Mutating a nanobody against a DUF721 domain

The target was a DUF721 domain-containing protein from the Parcubacteria group: MPFEKLDNLMSGSLQRAGAAGKVRAAIVANTTLLVIKERFGSKTDQLIVRRFKDGKVTLVCGTSVLAEDIRLVANELIEEINHHLESDVVKQLVAVT

The starting nanobody, numbered sequentially along its chain, was: EVQLVESGGGLVQPGGSLRLSCAASGRTFRVIAMGWFRQAPGQEREFVALIFWGNGNTDYSDSAKGRFTISRDNAKNTVYLQMNSLKPEDTGVYFCAAVRRDRGLIIYWGQGTQVTVSS

Predicted structure:
Amino acid sequence: MPFEKLDNLMSGSLQRAGAAGKVRAAIVANTTLLVIKERFGSKTDQLIVRRFKDGKVTLVCGTSVLAEDIRLVANELIEEINHHLESDVVKQLVAVT
Amino acid sequence: EVQLVESGGGLVQPGGSLRLSCAASGRTFRVIAMGWFRQAPGQEREFVALIFWGNGNTDYSDSAKGRFTISRDNAKNTVYLQMNSLKPEDTGVYFCAAVRRDRGLIIYWGQGTQVTVSS
């Protein structure tokens, strides 16, 4: 069966934007974890991405030491994440415990 | 372009199981994730599950956690969704999605396969 792209068949771009937004958030979260785990190694065993919304990635770090380390190099991490994504979609990292 | 072919949909009673498959072909290099979305009549298309090609990580919607399992066969460029403990609320058209990175993110959609959970 030939495959057909469904963009032109769906009503309203809002439905596509919503699903695309969810996919984008999942990709950003996965890329963020990859970049941070590569830099900090085993310190990140309890690191999770809680949310990506409005350019902001919220990270639950497990320890205050990791949260502070992330804040100190946040701009470098943002540049690396956006480079991997080939898109300037992450604007802020928020590290909490 | 990426072509996606879904299969495995059908009619099943509540509590039953189905396994969906989605084979990708075409320009599959730089595909970084594949997954499943579903859409009931009159509803927005909603996320079900996603699996990442690089590290194998998975992500599930709240409604899918514990009941659905996404997996992949790298040799066949195929992703699977094992759906257990199906409920009438799971009824809808299930669309395969592939995400390709090419100066941004491009999402390709399959044709969809109908899943109907009814007594």

All structures and binding outcomes here were predicted by computer, not measured.

The first trial, I106T in CDR3, made no real difference to predicted binding. Ile106 had no lasting contact with the target, while threonine rested against the target's Phe3. That contact apparently added little, and the parent sequence, meaning the best design so far, stayed unchanged.

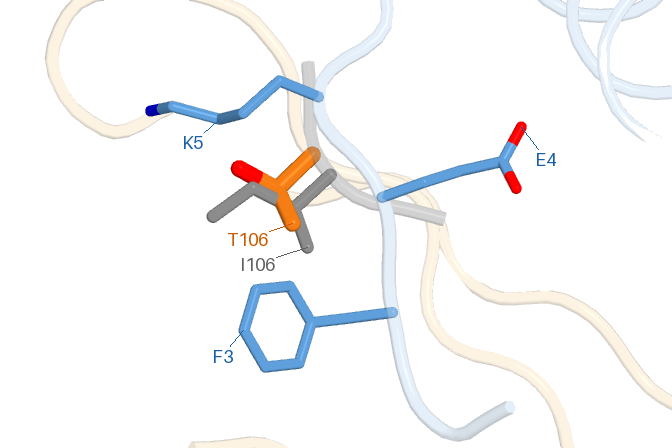
I106T near Phe3, Glu4 and Lys5, with the old side chain gray, the new one orange and target residues blue. Throughout, dashed lines are the polar contacts of just the one model drawn; a bond that most other predictions lack is treated as absent in the text.

A33L in CDR1 gave a predicted gain and was kept. Alanine only grazed Ile27 on the target's helix, whereas the longer leucine packed against it, probably burying more hydrophobic surface. This came despite the binder's Val99 leaving Ile27 and its Arg101 losing a salt bridge to the target's Glu86.

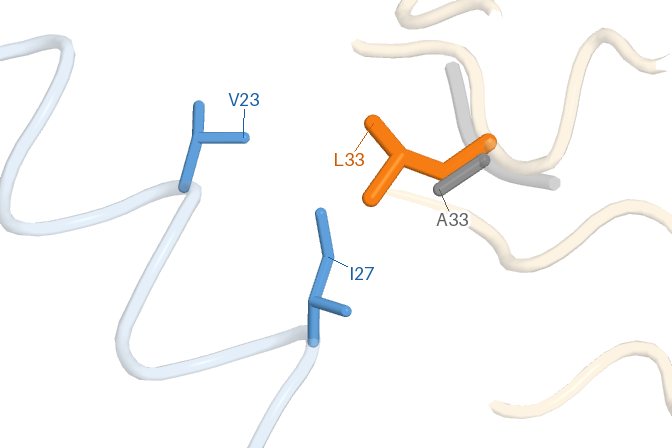
A33L beside the target's Val23 and Ile27.

L105Y and I106T, together in CDR3, came out ahead in the prediction and were both carried forward. Tyrosine kept leucine's backbone hydrogen bond and packing with the target's Leu6, and its larger ring also reached Leu9 and Ile27. Thr106 added the target's Lys5 to the Phe3 contact that isoleucine made in this parent, and the Arg101 salt bridge returned. Since I106T alone had been neutral earlier, tyrosine was the likelier contributor.

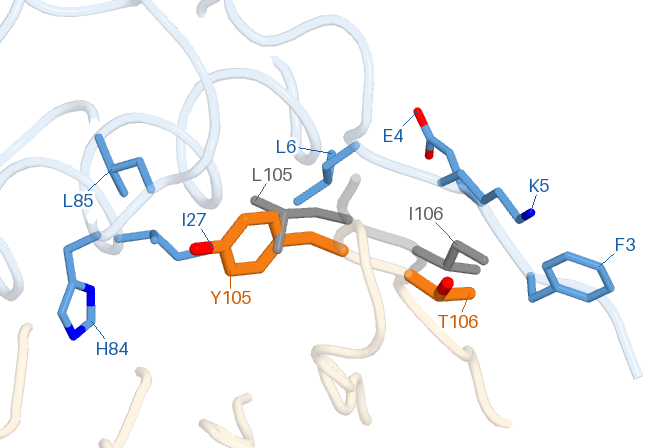
L105Y and I106T among target residues including Phe3, Lys5, Leu6 and Ile27.

Y108S in CDR3 produced a predicted loss and was dropped. The tyrosine ring had lain against the target's Phe3, while the small serine held no steady contact. The binder shifted, and its Ile107 lost a backbone hydrogen bond to the target's Glu4 and its packing on Leu6.

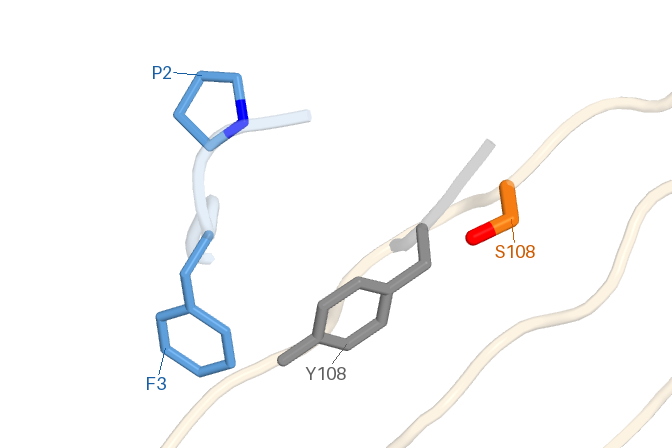
Y108S near the target's Pro2 and Phe3.

Y108R also came out behind the parent sequence in the prediction. Arginine lost the contact with the target's Phe3 too, this time without the binder moving. Neither a small polar residue nor a long charged one replaced tyrosine, which suggested that the ring was useful.

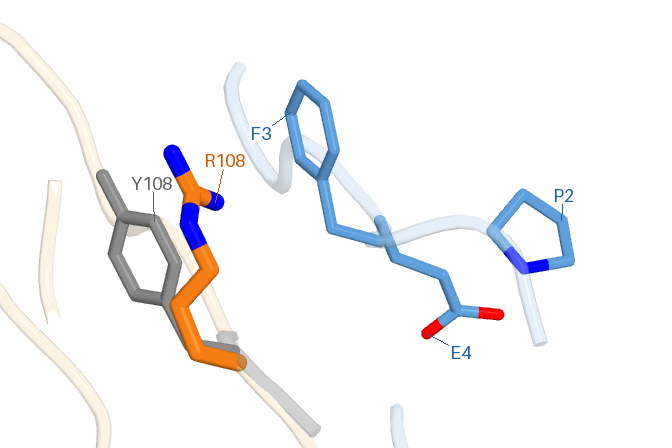
Y108R near the target's Pro2, Phe3 and Glu4.

With W53T in CDR2 and I107L in CDR3, the design was expected to be a stronger binder, and it became the parent sequence. Neither residue at position 53 made steady contact with the target. At 107, leucine still packed on the target's Leu6 and Val23 but exchanged Glu4 for Ala20, and the backbone hydrogen bond moved from Glu4 to Leu6. The binder's Tyr105 gained a backbone bond to Leu9, while its Tyr108 left Phe3. Leucine's shape may have let CDR3 pair differently with the target's strand, although neither mutation was tested alone.

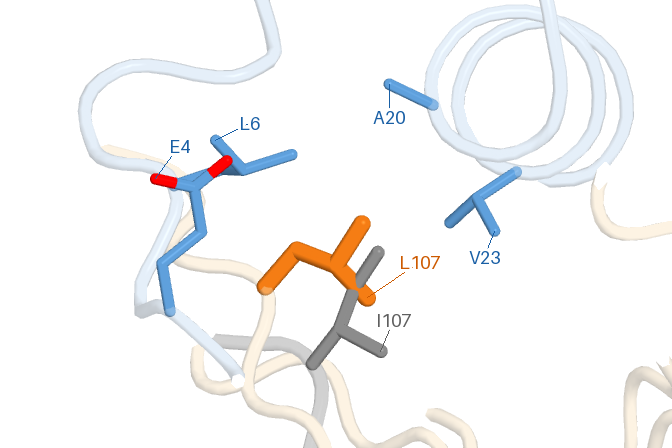
I107L among the target's Glu4, Leu6, Ala20 and Val23.

R101K in CDR3 brought a predicted gain and was retained. Like arginine, lysine hydrogen-bonded to the backbone of the target's His84, but it packed against Glu86 instead of forming a salt bridge. The binder's Tyr105 gained a hydrogen bond to the backbone of Leu85, so the slimmer lysine may have helped that tyrosine settle.

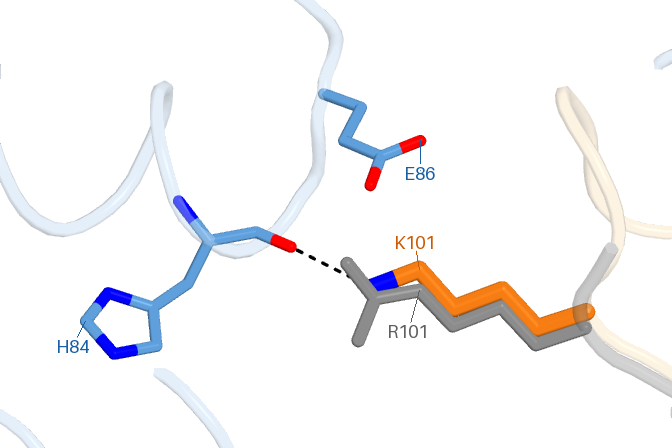
R101K beside the target's His84 and Glu86.

V31I in CDR1 left the prediction essentially level and was not adopted. Neither valine nor the slightly larger isoleucine made steady contact with the target.

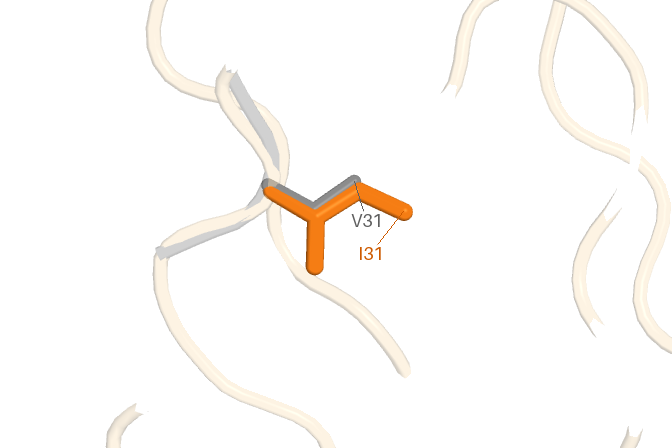
V31I, with no target residue close enough to be drawn.

Combining I32Y in CDR1 with L107W caused a large predicted loss, so both were discarded. Tyr32 kept isoleucine's contact with the target's Ile27 and added a hydrogen bond to Thr31. Trp107 kept leucine's contacts and also packed on Leu6 and Leu9. Elsewhere, the binder's Phe37, Val99 and Lys101 lost their packing on Lys22, Ile27 and Glu86, respectively. The added bulk may have disturbed the surrounding fit, but the blame could not be assigned to either mutation.

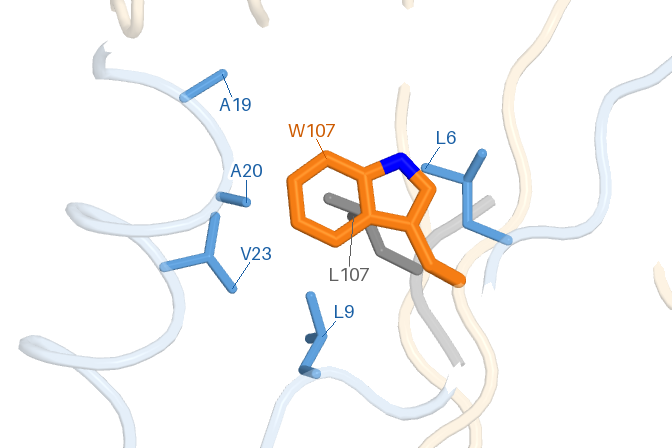
L107W among the target's Leu6, Leu9, Ala19, Ala20 and Val23.

Y105R with L107F came out far behind in the prediction and was rejected. Arg105 still reached the target's Ile27 and Leu85, but lost tyrosine's packing on Leu9 and Met10 and its backbone bonds to Asn8 and Leu9. Phe107 packed on Leu6 and Val23, giving up Ala20 and the backbone bond to Leu6. The binder shifted, plausibly because CDR3 no longer paired with the target's backbone at these positions.

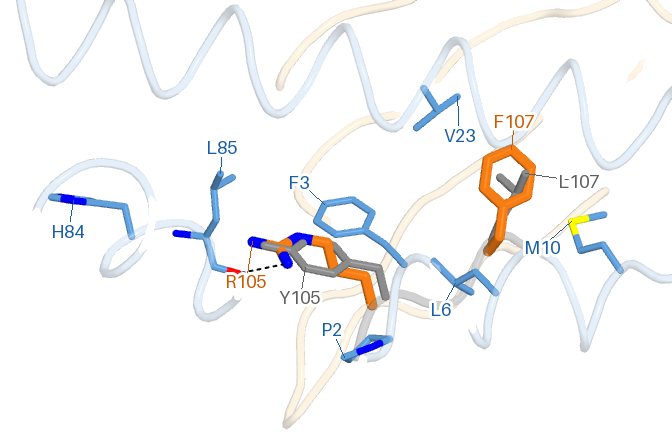
Y105R and L107F with target residues including Leu6, Met10, Val23 and Leu85.

After F52K in CDR2, the nanobody was expected to be a much weaker binder, and the parent sequence stood. Phenylalanine had covered Ala26, Ile27 and Asn30 on the target's helix, whereas lysine touched only Ala26. The binder moved, and its Asn57 lost a hydrogen bond to Asn30. A flexible, charged chain was probably a poor substitute for a broad, flat ring.

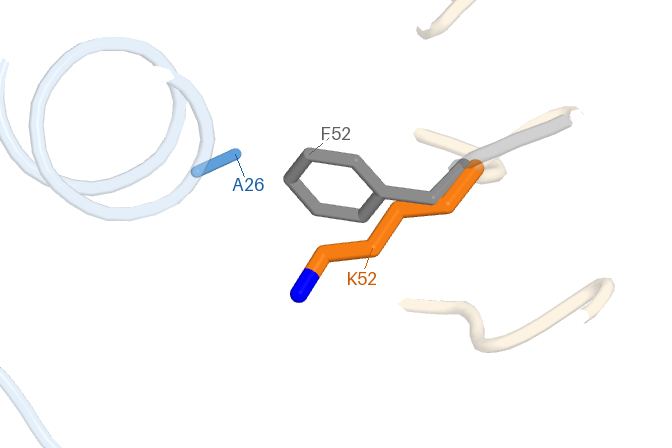
F52K near the target's Ala26, with the old binder laid onto the new pose.

L107T led to a large predicted loss and was set aside. Leucine had packed on the target's Ala20 and Val23 and made the backbone bond to Leu6. Threonine did none of this, touching Leu14 in a shifted complex. Being shorter and more polar, it likely could not fill the same hydrophobic space.

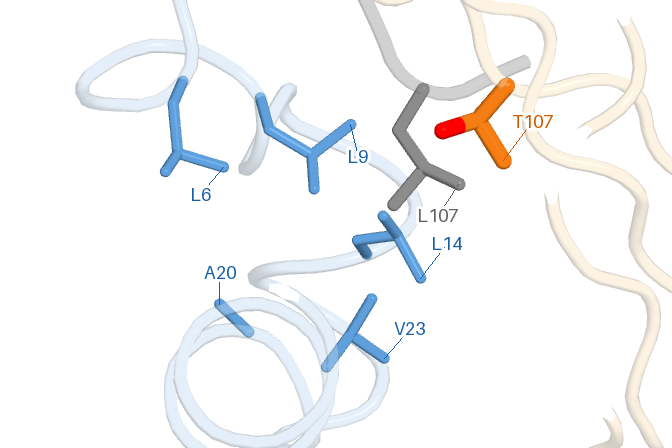
L107T among the target's Leu6, Leu9, Leu14, Ala20 and Val23.

The CDR2 pair F52M and D59Y fell far behind the parent sequence in the prediction. Met52 kept the target's Asn30 but lost Ala26 and Ile27. Tyr59 packed on Ala26 and Ala29, at the cost of aspartate's salt bridge to Lys22. The binder moved, and its framework Phe37 left Lys22 and Val23. Losing the ring, the charge or both could have been responsible.

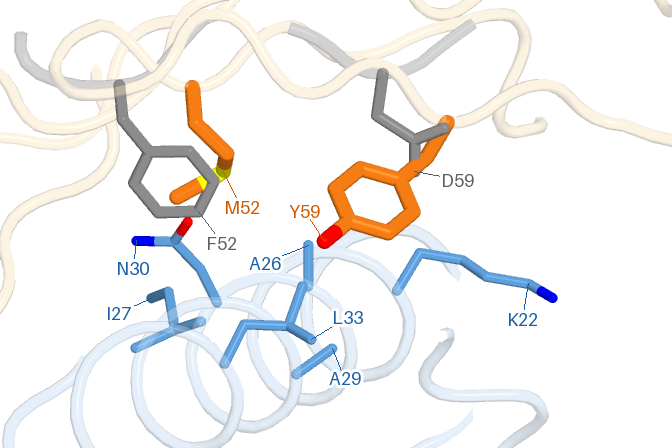
F52M and D59Y with target residues including Lys22, Ala26, Ile27, Ala29 and Asn30.

F52L likewise gave a large predicted loss and was not kept. Leucine touched only the target's Ala26, the binder shifted, and its Asn57 again lost the bond to Asn30. Since leucine is hydrophobic too, phenylalanine's size and flat shape seemed to matter beyond its greasiness.

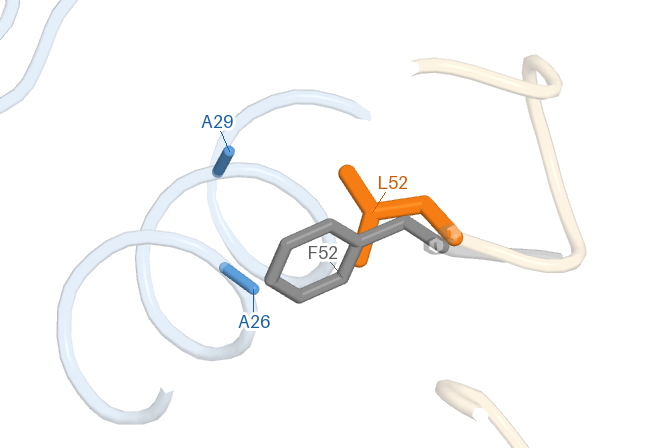
F52L near the target's Ala26 and Ala29, with the old binder laid onto the new pose.

Y105L, restoring the original residue, was expected to bind more weakly and was dropped. Leucine packed on the target's Leu6 and Ile27, losing tyrosine's contacts with Leu9, Met10 and Leu85. The binder shifted, and backbone pairing at this position slid from Asn8 and Leu9 back to Leu6. This supported tyrosine's role in the earlier predicted gain, with a ring to bury and a hydroxyl able to hydrogen-bond.

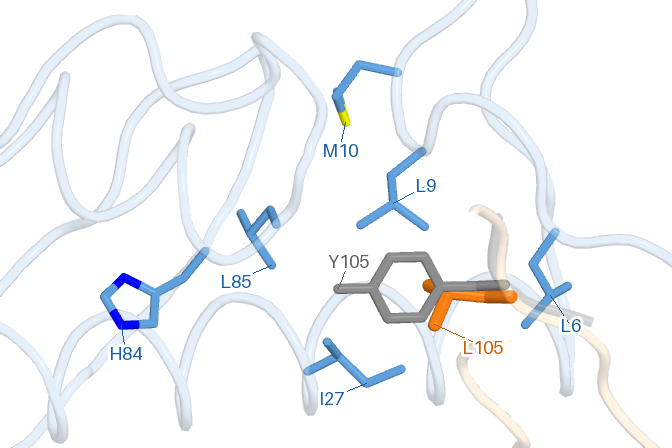
Y105L among the target's Leu6, Leu9, Met10, Ile27, His84 and Leu85.

For L107Y with Y108I, the prediction was a large loss, and neither was carried forward. Tyr107 packed on the target's Leu9, Leu14 and Val23 but lost Ala20 and the backbone bond to Leu6. Ile108 made no steady contact, where tyrosine had by now been resting on Lys5. The binder shifted, and either mutation could have upset the fit along the strand.

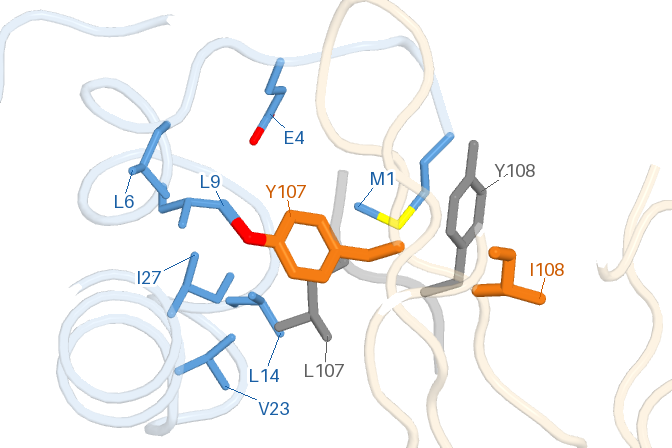
L107Y and Y108I with target residues including Leu6, Leu9, Leu14 and Val23.

Y105L with L107I came out far behind in the prediction and was discarded. In the shifted complex, Leu105 again lost the target's Leu9, Met10 and Leu85. Ile107 left Ala20 and Val23 for Glu4 and Leu6, and its backbone bond returned to Glu4. The predicted loss exceeded that of Y105L alone, suggesting that leucine suited position 107 better than its isomer, which branches closer to the backbone.

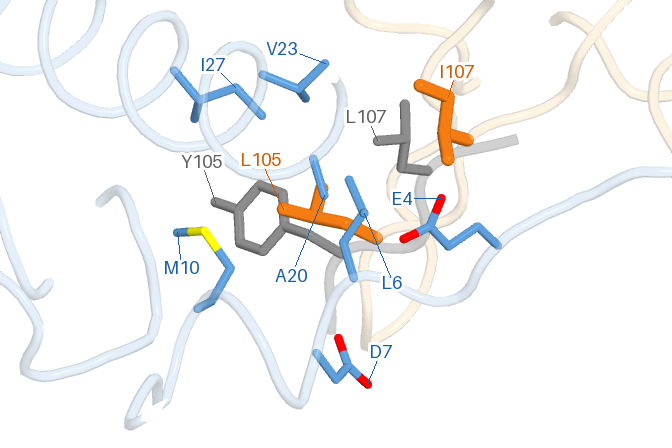
Y105L and L107I with target residues including Glu4, Leu6, Met10, Ala20, Val23 and Ile27.

K101N gave a predicted loss, leaving the parent sequence in place. Asparagine lost lysine's hydrogen bond to the target's His84 and its packing on Glu86, probably because it was too short to reach. The binder's Tyr105 also lost hydrogen bonds to Asn8 and Leu85, and its Thr106 lost one to Asp7.

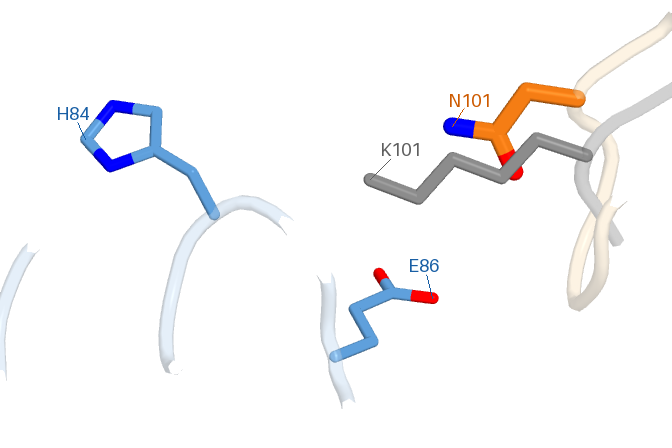
K101N near the target's His84 and Glu86.

The best design carried A33L, W53T, R101K, L105Y, I106T and I107L, and was expected to be a much stronger binder than the starting nanobody: EVQLVESGGGLVQPGGSLRLSCAASGRTFRVILMGWFRQAPGQEREFVALIFTGNGNTDYSDSAKGRFTISRDNAKNTVYLQMNSLKPEDTGVYFCAAVRKDRGYTLYWGQGTQVTVSS

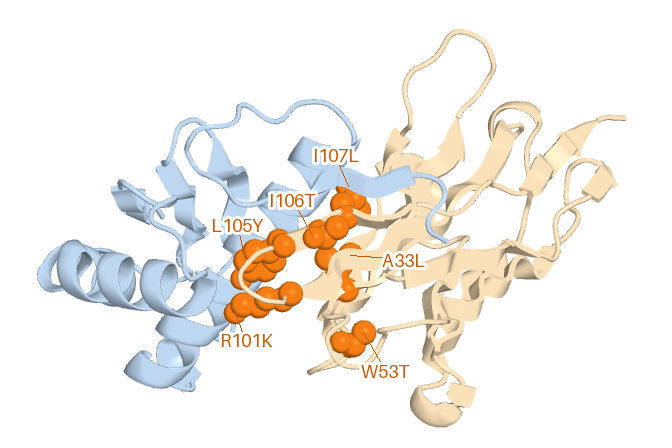
The final complex, with the target pale blue, the binder pale orange and the side chains that differ from the start as orange spheres.

For this target, the predictions favored a CDR3 that paired with the backbone from Leu6 to Leu9 while packing against the helix bearing Ala20, Val23 and Ile27. On the binder, that meant tyrosine at 105 and leucine at 107, supported by tyrosine at 108 and the long, positive lysine at 101 reaching the target's His84 and Glu86. Along the helix, they favored leucine over alanine at binder position 33 and phenylalanine's ring at 52. Asp59 paired with the target's Lys22, although its contribution was never isolated, and the conservative changes at 31 and 106 mattered little. The changes to avoid, according to the predictions, were removing the rings at 52, 105 or 108, shortening 101, and putting threonine or isoleucine at 107. Aromatics at 107 also fared badly, though they were only tried alongside other mutations.